# Fitting a nanobody to the strands of YabP

A protein surface built from β-strands poses a mixed chemical problem. Backbone groups need hydrogen-bond partners, nonpolar side chains favor burial, and the charged residues between them are costly to strip of water. The target here, sporulation protein YabP from the Terrabacteria group, presents all three to a nanobody binder. Every structure and every effect on binding described below comes from computation, not experiment.

Target sequence: MDNRLESVTLISEIKLNDRKKVSLSGLKKLVSFDPEEFVMDTNLGPLVLKGSNLEIVKLDIIDGNLQIKGKINSLVYLDGKDSKKDNGILAKLFK

Starting nanobody: QVQLQESGGGLVQAGGSLRLSCAASGSISRFNIMGWYRQAPGKQRELVAHSIGGSNTDYADSVKGRFTISRDNAKNTVYLQMNSLKPEDTAVYYCNALRARRGYPVEDYWGQGTQVTVSS

Modelled complex:
């Protein structure tokens, strides 16, 4: 069949529109969510989205696509290395 | 522990209608998202329809205008009304439910599936 399909690895993309809508692909697992926070496992690693009045617009758990609406405050990837508790840029800003 | 059980599948001629039911062993008002997926032979399972919260629905493009998802909280059942069926709708149809609570991992439940066969 299509030899591209043998990898089954999805490219993970995030599209943020007007701070009101996020569309993302490459979702492996929706770990938790509420109106203020989404915790997700993606092809590029764990990702946390924070905001207010967050609602799922569309979720395809097979294809790994998620659309969220609400007021978006932040999107932060959590690296596997946890030596600083924060990413290096944030740690520098708070010192 | 929640169990989901589908029913209402069967053989129907093209142009016909079926209504699938997904009965839950507990209250469905607890699920943030309930929906239907389907899997045709040799293909990946695909999303058909969602019921998100109490009022939002979304459909795959291939079924818009023909399929309707609905919930009956009193009967703890989610329905998929399928009209104007085509041979391409032949698949096993699976019920899916997601529950999210603050401070807890998302709970993801699947039923066992019900076969729909649409003959030409």
């Amino acid at each position: 069949m299509d030899n591209r399909l043998e990898s089954v690895t999805l490219i993970s993309e995030i599209k943020l529109n007007d701070r009101k809508k996020v569309s993302l692909s490459g979702l492996k697992k929706l770990v938790s969510f509420d109106p203020e926070e989404f915790v997700m496992d993606t092809n590029l690693g764990p990702l946390v989205l924070k905001g207010s009045n967050l609602e799922i617009v569309k979720l395809d758990i097979i294809d790994g696509n998620l659309q969220i609406k609400g007021k978006i405050n932040s999107l932060v990837y959590l690296d596997g290395k946890d030596s600083k508790k924060d990413n290096g840029i944030l740690a520098k800003l708070f010192k | 522990q929640v169990q989901l059980q589908e029913s209402g599948g069967g053989l129907v001629q093209a142009g016909g209608s079926l209504r699938l039911s997904c009965a839950a062993s507990g209250s469905i008002s607890r699920f943030n998202i309930m929906g239907w997926y389907r899997q045709a032979p040799g293909k990946q399972r695909e999303l058909v329809a969602h019921s998100i919260g109490g009022s939002n629905t979304d459909y795959a493009d291939s079924v818009k205008g023909r399929f309707t998802i609905s919930r009956d909280n009193a009967k703890n059942t989610v329905y998929l009304q399928m009209n104007s069926l085509k041979p391409e709708d032949t698949a096993v149809y699976y019920c899916n439910a997601l529950r999210a609570r603050r401070g807890y991992p998302v709970e993801d439940y699947w039923g066992q599936g019900t076969q729909v066969t649409v003959s030409s």

Numbering runs sequentially along each chain and follows no antibody scheme. Each step makes a substitution in the best design so far and is judged against that design.

## Step 1: Arg102→Asn

Arg102, in the binder's CDR3 loop, forms a salt bridge with target Glu36. The predicted effect of Arg102→Asn is much weaker binding. No reliable pose emerges, so new contacts cannot be assigned, but a short, neutral amide probably cannot replace a long cation beside this acidic patch. Arginine stays.

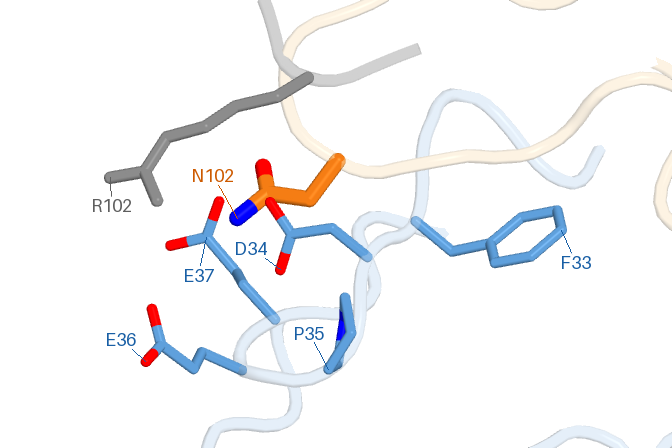
Arg102→Asn overlaid on the earlier pose near target Phe33, Asp34, Glu36 and Glu37, with the old side chain gray, the new one orange and target residues blue. Here and below, any dashes link polar atoms that lie close in one sampled model; the text goes by what most predictions agree on, which may be fewer bonds.

## Step 2: Arg102→Gly

This substitution removes the side chain that pairs with target Glu36. It is predicted to be unfavorable for binding and is set aside. Gly102 only grazes target Asp34. The missing charge is again the probable cause, though the contacts do not explain why glycine costs less than asparagine.

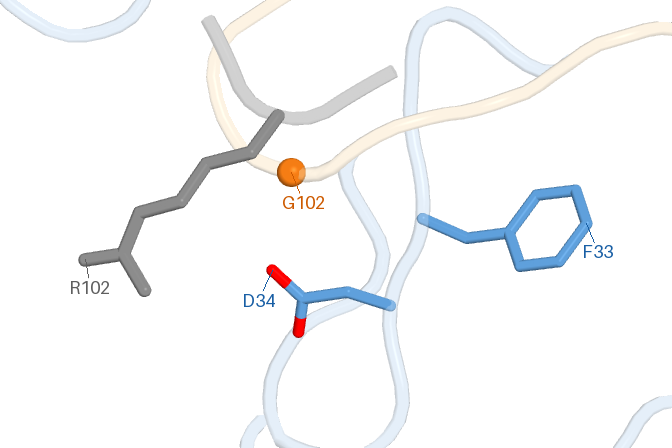
Arg102→Gly beside target Phe33 and Asp34.

## Step 3: Leu98→Gly

Binder Leu98, in CDR3, rests against target Leu59. With glycine there, predicted binding gets much worse, and no dependable pose is found. Glycine presumably removes nonpolar packing and may also loosen the base of the loop. Leucine stays.

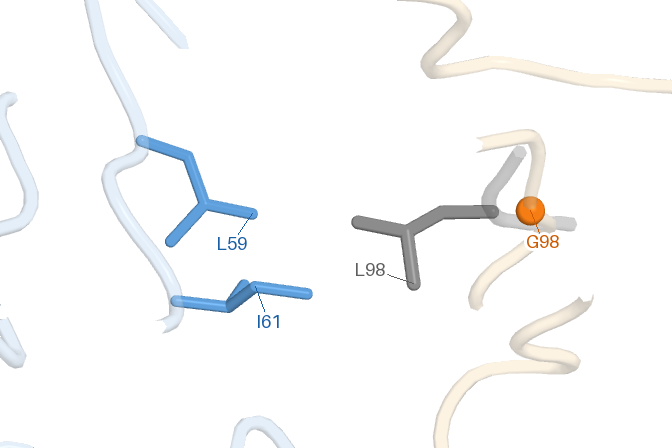
Leu98→Gly overlaid on the earlier pose near target Leu59 and Ile61.

## Step 4: Pro105→Ala

Pro105 of CDR3 makes only glancing contact with target Val31. Pro105→Ala leaves the binder's modelled hold about as it was. Alanine brushes Val31 just as lightly, suggesting that the proline ring contributes little. The substitution is not kept.

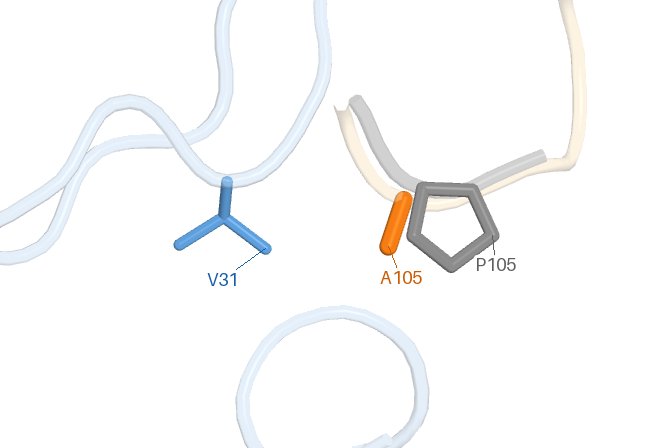
Pro105→Ala beside target Val31.

## Step 5: Asp58→Glu

Binder Asp58, in CDR2, lies against target Lys58 and forms a salt bridge with it. The expected effect of Asp58→Glu is that binding gets neither stronger nor weaker. Glutamate loses the bridge and just reaches target Val57, so this ion pair appears to be worth little. Aspartate stays.

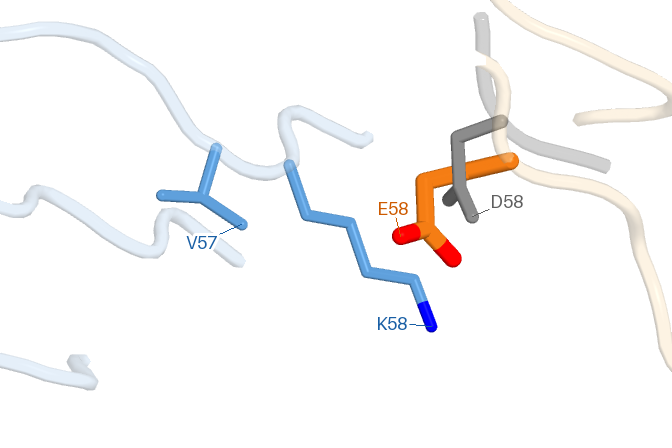
Asp58→Glu near target Val57 and Lys58.

## Step 6: Pro105→Glu

Here an acid replaces the binder proline that skims target Val31. Pro105→Glu is computed to be roughly neutral for binding and is not adopted. Glutamate settles against target Lys95 without evident benefit. Together with the alanine result, this suggests a tolerant, peripheral position.

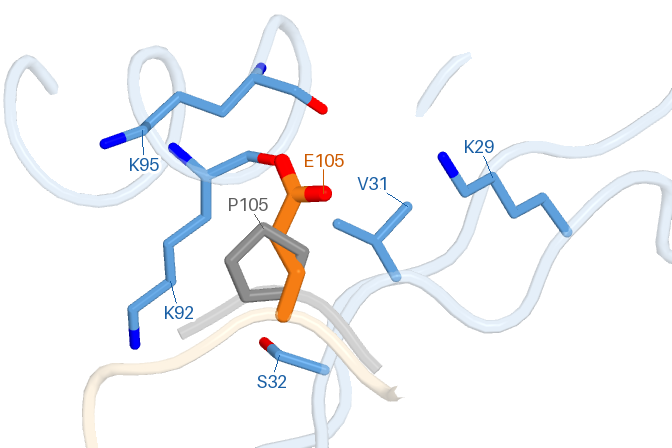
Pro105→Glu among target Lys29, Val31, Ser32, Lys92 and Lys95.

## Step 7: Val106→Trp

Val106 of CDR3 lies along target Leu30, Val31, Ser32 and Phe33, with a backbone-to-backbone hydrogen bond to Val31. With tryptophan, predicted binding gets better, and this becomes the best design so far.

Trp106 packs against target Lys29 and Val31 and hydrogen-bonds to the Leu30 backbone. The pose also shifts. Binder Ile33 moves from target Ile56 to Phe33, binder Ile52 also reaches Phe33, and binder Asn56 bonds to the Ile56 backbone, while Arg102 loses its bridge to Glu36. The broad indole probably suits the nonpolar stem of Lys29, although the repositioning may supply part of the gain.

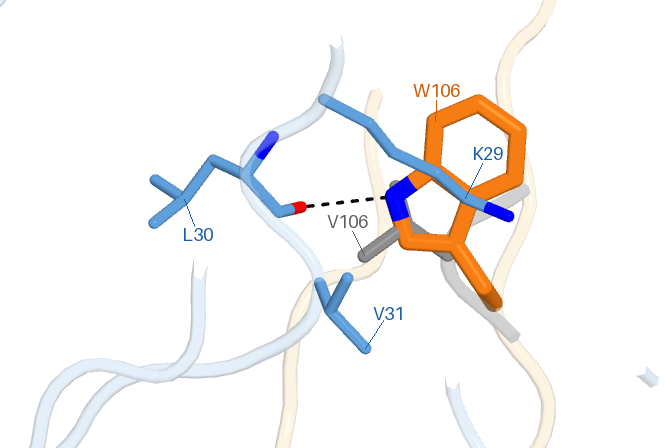
Val106→Trp beside target Lys29, Leu30 and Val31.

## Step 8: Asp58→Tyr

In the Trp106 design, binder Asp58 still forms its salt bridge with target Lys58. Asp58→Tyr tightens the modelled hold and is carried forward.

Tyrosine packs against the lysine, and binder Leu98 gains contact with target Ile61. Some CDR3 contacts lapse, including the backbone bond from Ala100 to target Phe33 and the packing of Trp106 on Val31. An aromatic face covering the lysine's hydrocarbon chain plausibly offers more than an ion pair that competes with water.

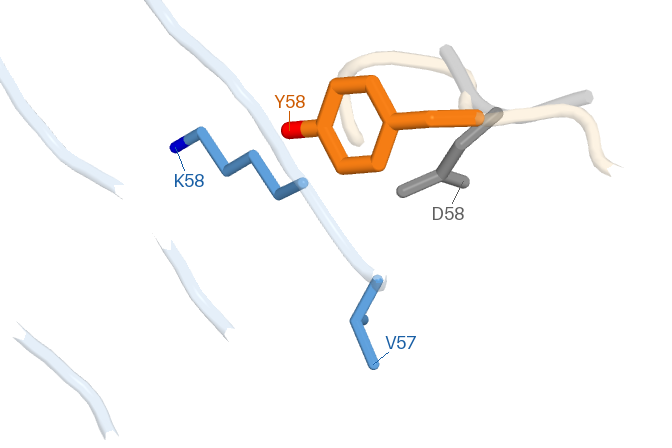
Asp58→Tyr near target Val57 and Lys58.

## Step 9: Arg102→Lys

Binder Arg102 now forms salt bridges with target Asp34 and Glu37. Arg102→Lys is expected to leave binding about equally strong, so arginine stays. Lysine retains only the bridge to Glu37. Set beside the earlier asparagine and glycine results, this implies that a long, positive side chain matters more than its exact pairing.

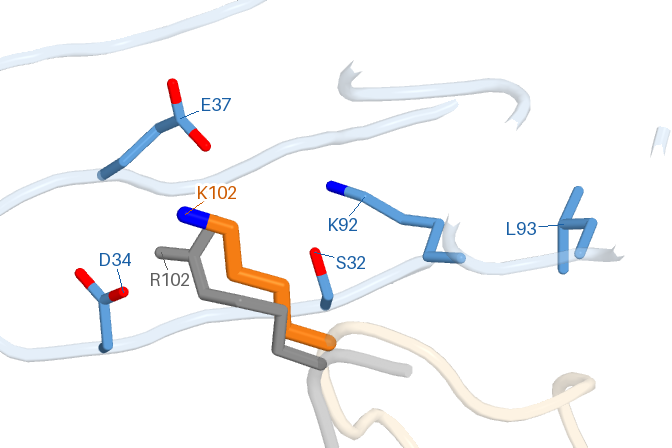
Arg102→Lys near target Ser32, Asp34, Glu37, Lys92 and Leu93.

## Step 10: Ala100→Leu

Ala100 of CDR3 nestles against target Leu30 and Phe33. Ala100→Leu is predicted to be unfavorable for binding and is dropped.

Leucine keeps only the Phe33 contact, and the pose moves. Binder Asn32 and Ile33 leave Phe33, and His50 stops packing against target Leu59. New contacts, from Leu98 to Leu59 and from Trp106 to target Leu27 and Lys28, do not compensate. The space seems too small for leucine.

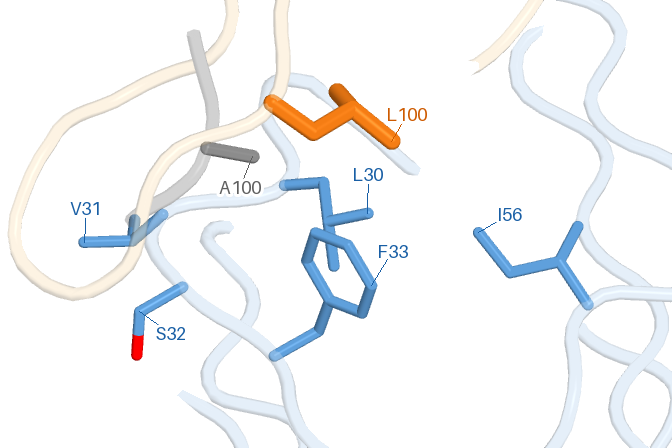
Ala100→Leu among target Leu30, Val31, Ser32, Phe33 and Ile56.

## Step 11: Asp108→Leu

Asp108 of CDR3 scarcely reaches target Ile61. With leucine in its place, computed binding improves, and the substitution joins Trp106 and Tyr58 in the best design so far.

Leu108 packs against Ile61, while Leu98 gives up that contact. The Ala100 backbone bond to target Phe33 returns, as does the packing of Trp106 on Val31. A hydrocarbon is probably a better neighbor for isoleucine than a carboxylate that needs water.

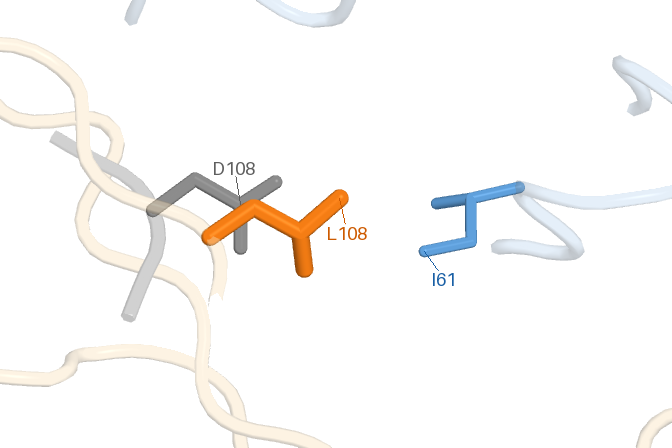
Asp108→Leu beside target Ile61.

## Step 12: Ala100→Gln

Binder Ala100 now touches target Leu30 and Phe33 and shares a backbone hydrogen bond with the latter. Ala100→Gln leaves the predicted hold far looser, so alanine stays.

Glutamine contacts target Ser32 and Phe33 but loses Leu30 and the backbone bond. Binder Ile52 leaves Phe33, and Trp106 loses both its bond to Leu30 and its packing on Val31. As with leucine, crowding is the likely cause, perhaps compounded by a polar amide in nonpolar surroundings.

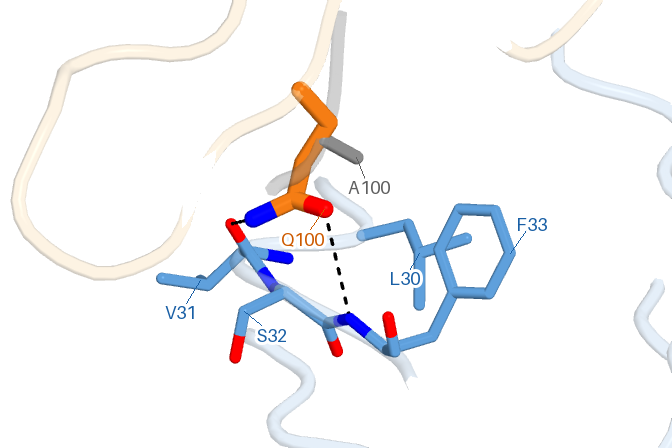
Ala100→Gln near target Leu30, Val31, Ser32 and Phe33.

## Step 13: His50→Phe

His50 of CDR2 packs against target Leu59 and hydrogen-bonds to its backbone. The computed effect of His50→Phe is much weaker binding, and histidine is retained.

Phenylalanine touches target Phe33, Ile56 and Leu59, but its ring cannot make the hydrogen bond. The pose shifts, detaching framework Gln44 from target Ile62 and Asp63 and breaking the bond from binder Asn56 to Ile56. Extra nonpolar contact apparently cannot replace a polar anchor on the strand.

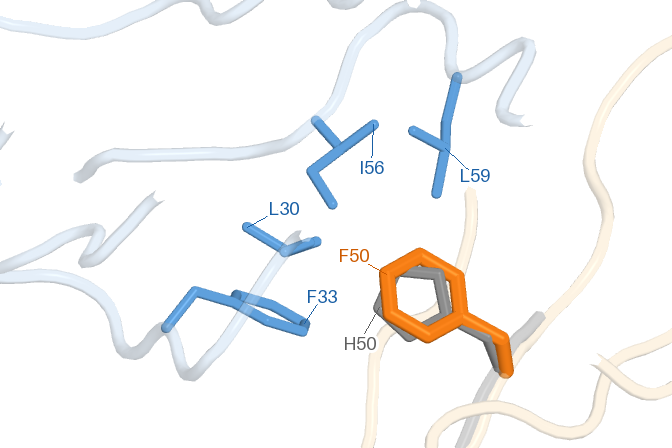
His50→Phe among target Leu30, Phe33, Ile56 and Leu59.

## Step 14: Ile52→Thr

Ile52 of CDR2 contacts target Phe33 and Ile56. Ile52→Thr is essentially neutral for predicted binding and is not kept. Threonine touches only Ile56, and binder Asn56 loses its hydrogen bond. Meanwhile binder Ile33 reaches Ile56 and His50 reaches target Lys58, which may offset the losses.

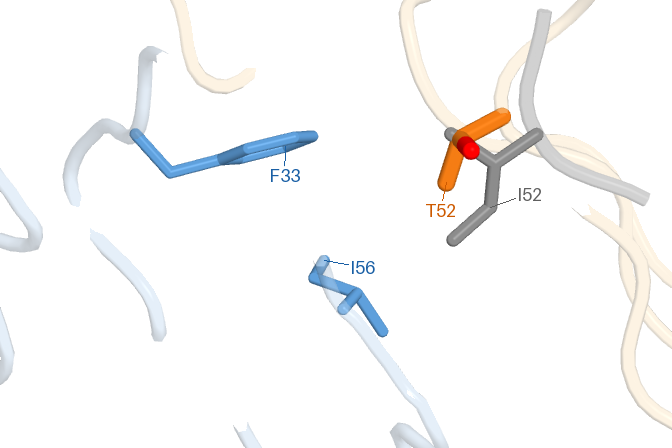
Ile52→Thr beside target Phe33 and Ile56.

## Step 15: Asn56→Ala

Binder Asn56, in CDR2, hydrogen-bonds to the backbone of target Ile56. With alanine, modelled binding stays about where it was. Ala56 has no consistent target contact, so the lost bond seems dispensable, perhaps because water can substitute for it. Asparagine stays.

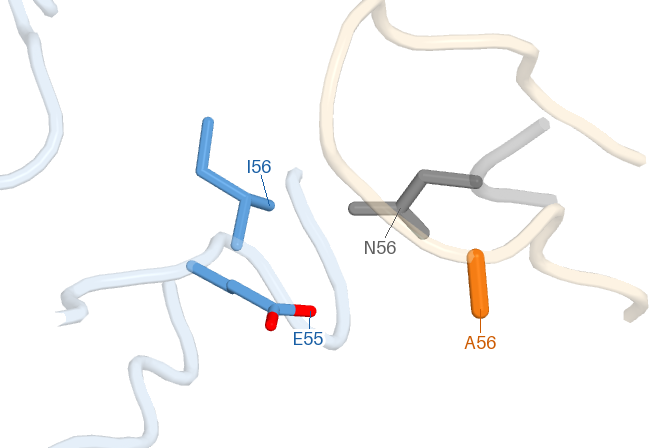
Asn56→Ala near target Glu55 and Ile56.

## Step 16: Tyr58→Trp

Binder Tyr58 lies against target Lys58. Tyr58→Trp leaves the computed hold much as it was, and tyrosine stays. Tryptophan packs against the same lysine, suggesting that either aromatic face is sufficient.

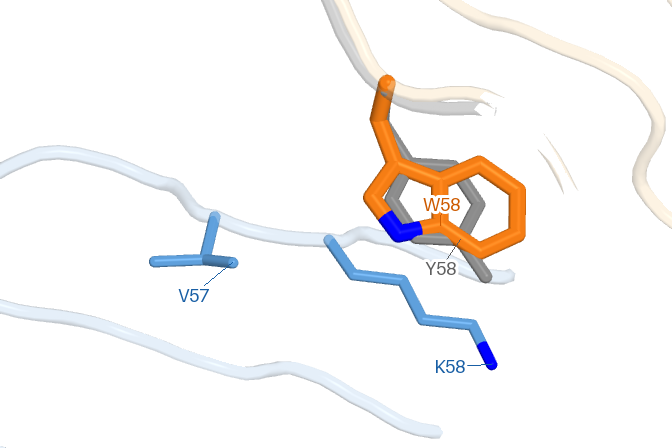
Tyr58→Trp near target Val57 and Lys58.

## The resulting design

The best design overall is Asp58→Tyr/Val106→Trp/Asp108→Leu. It is predicted to bind far better than the starting nanobody, and its interface is modelled with confidence.

Final nanobody: QVQLQESGGGLVQAGGSLRLSCAASGSISRFNIMGWYRQAPGKQRELVAHSIGGSNTYYADSVKGRFTISRDNAKNTVYLQMNSLKPEDTAVYYCNALRARRGYPWELYWGQGTQVTVSS

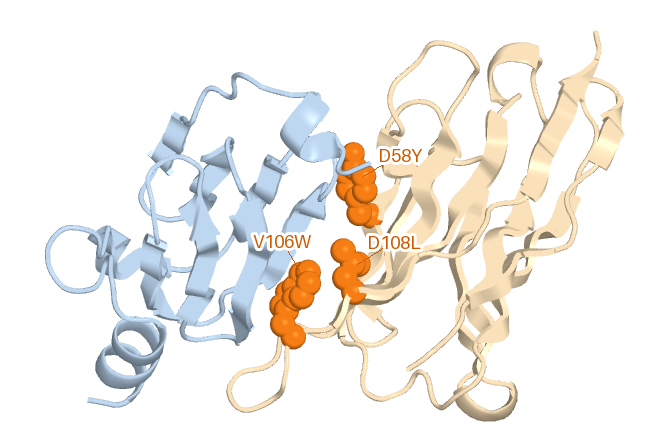
The final complex, with the target pale blue, the binder pale orange and the side chains that differ from the start as orange spheres.

## What this target wants from a binder

The predictions favor nonpolar cover over the exposed strands and adjoining loop. That means tryptophan at binder position 106 against target Lys29 and Val31, an aromatic ring at 58 against target Lys58, and leucine at 108 against target Ile61. Binder Asn32, Ile33 and Ile52 gather around target Phe33. Framework Tyr37, Gln44, Arg45, Leu47 and Trp110 meet the stretch from target Lys58 to Asp63, though none was varied.

The predictions also favor keeping a small residue at binder position 100 beside target Leu30 and Phe33, the hydrogen-bonding His50 at the Leu59 backbone, and arginine or lysine at 102 near Asp34 and Glu37. Leu98 appears worth keeping too, although it has no clear target contact in the final model. Positions 52, 56 and 105 tolerate the substitutions tried.

The changes to avoid, on these predictions, are bulk at 100, a purely nonpolar ring at 50, loss of the positive charge at 102 and glycine at 98.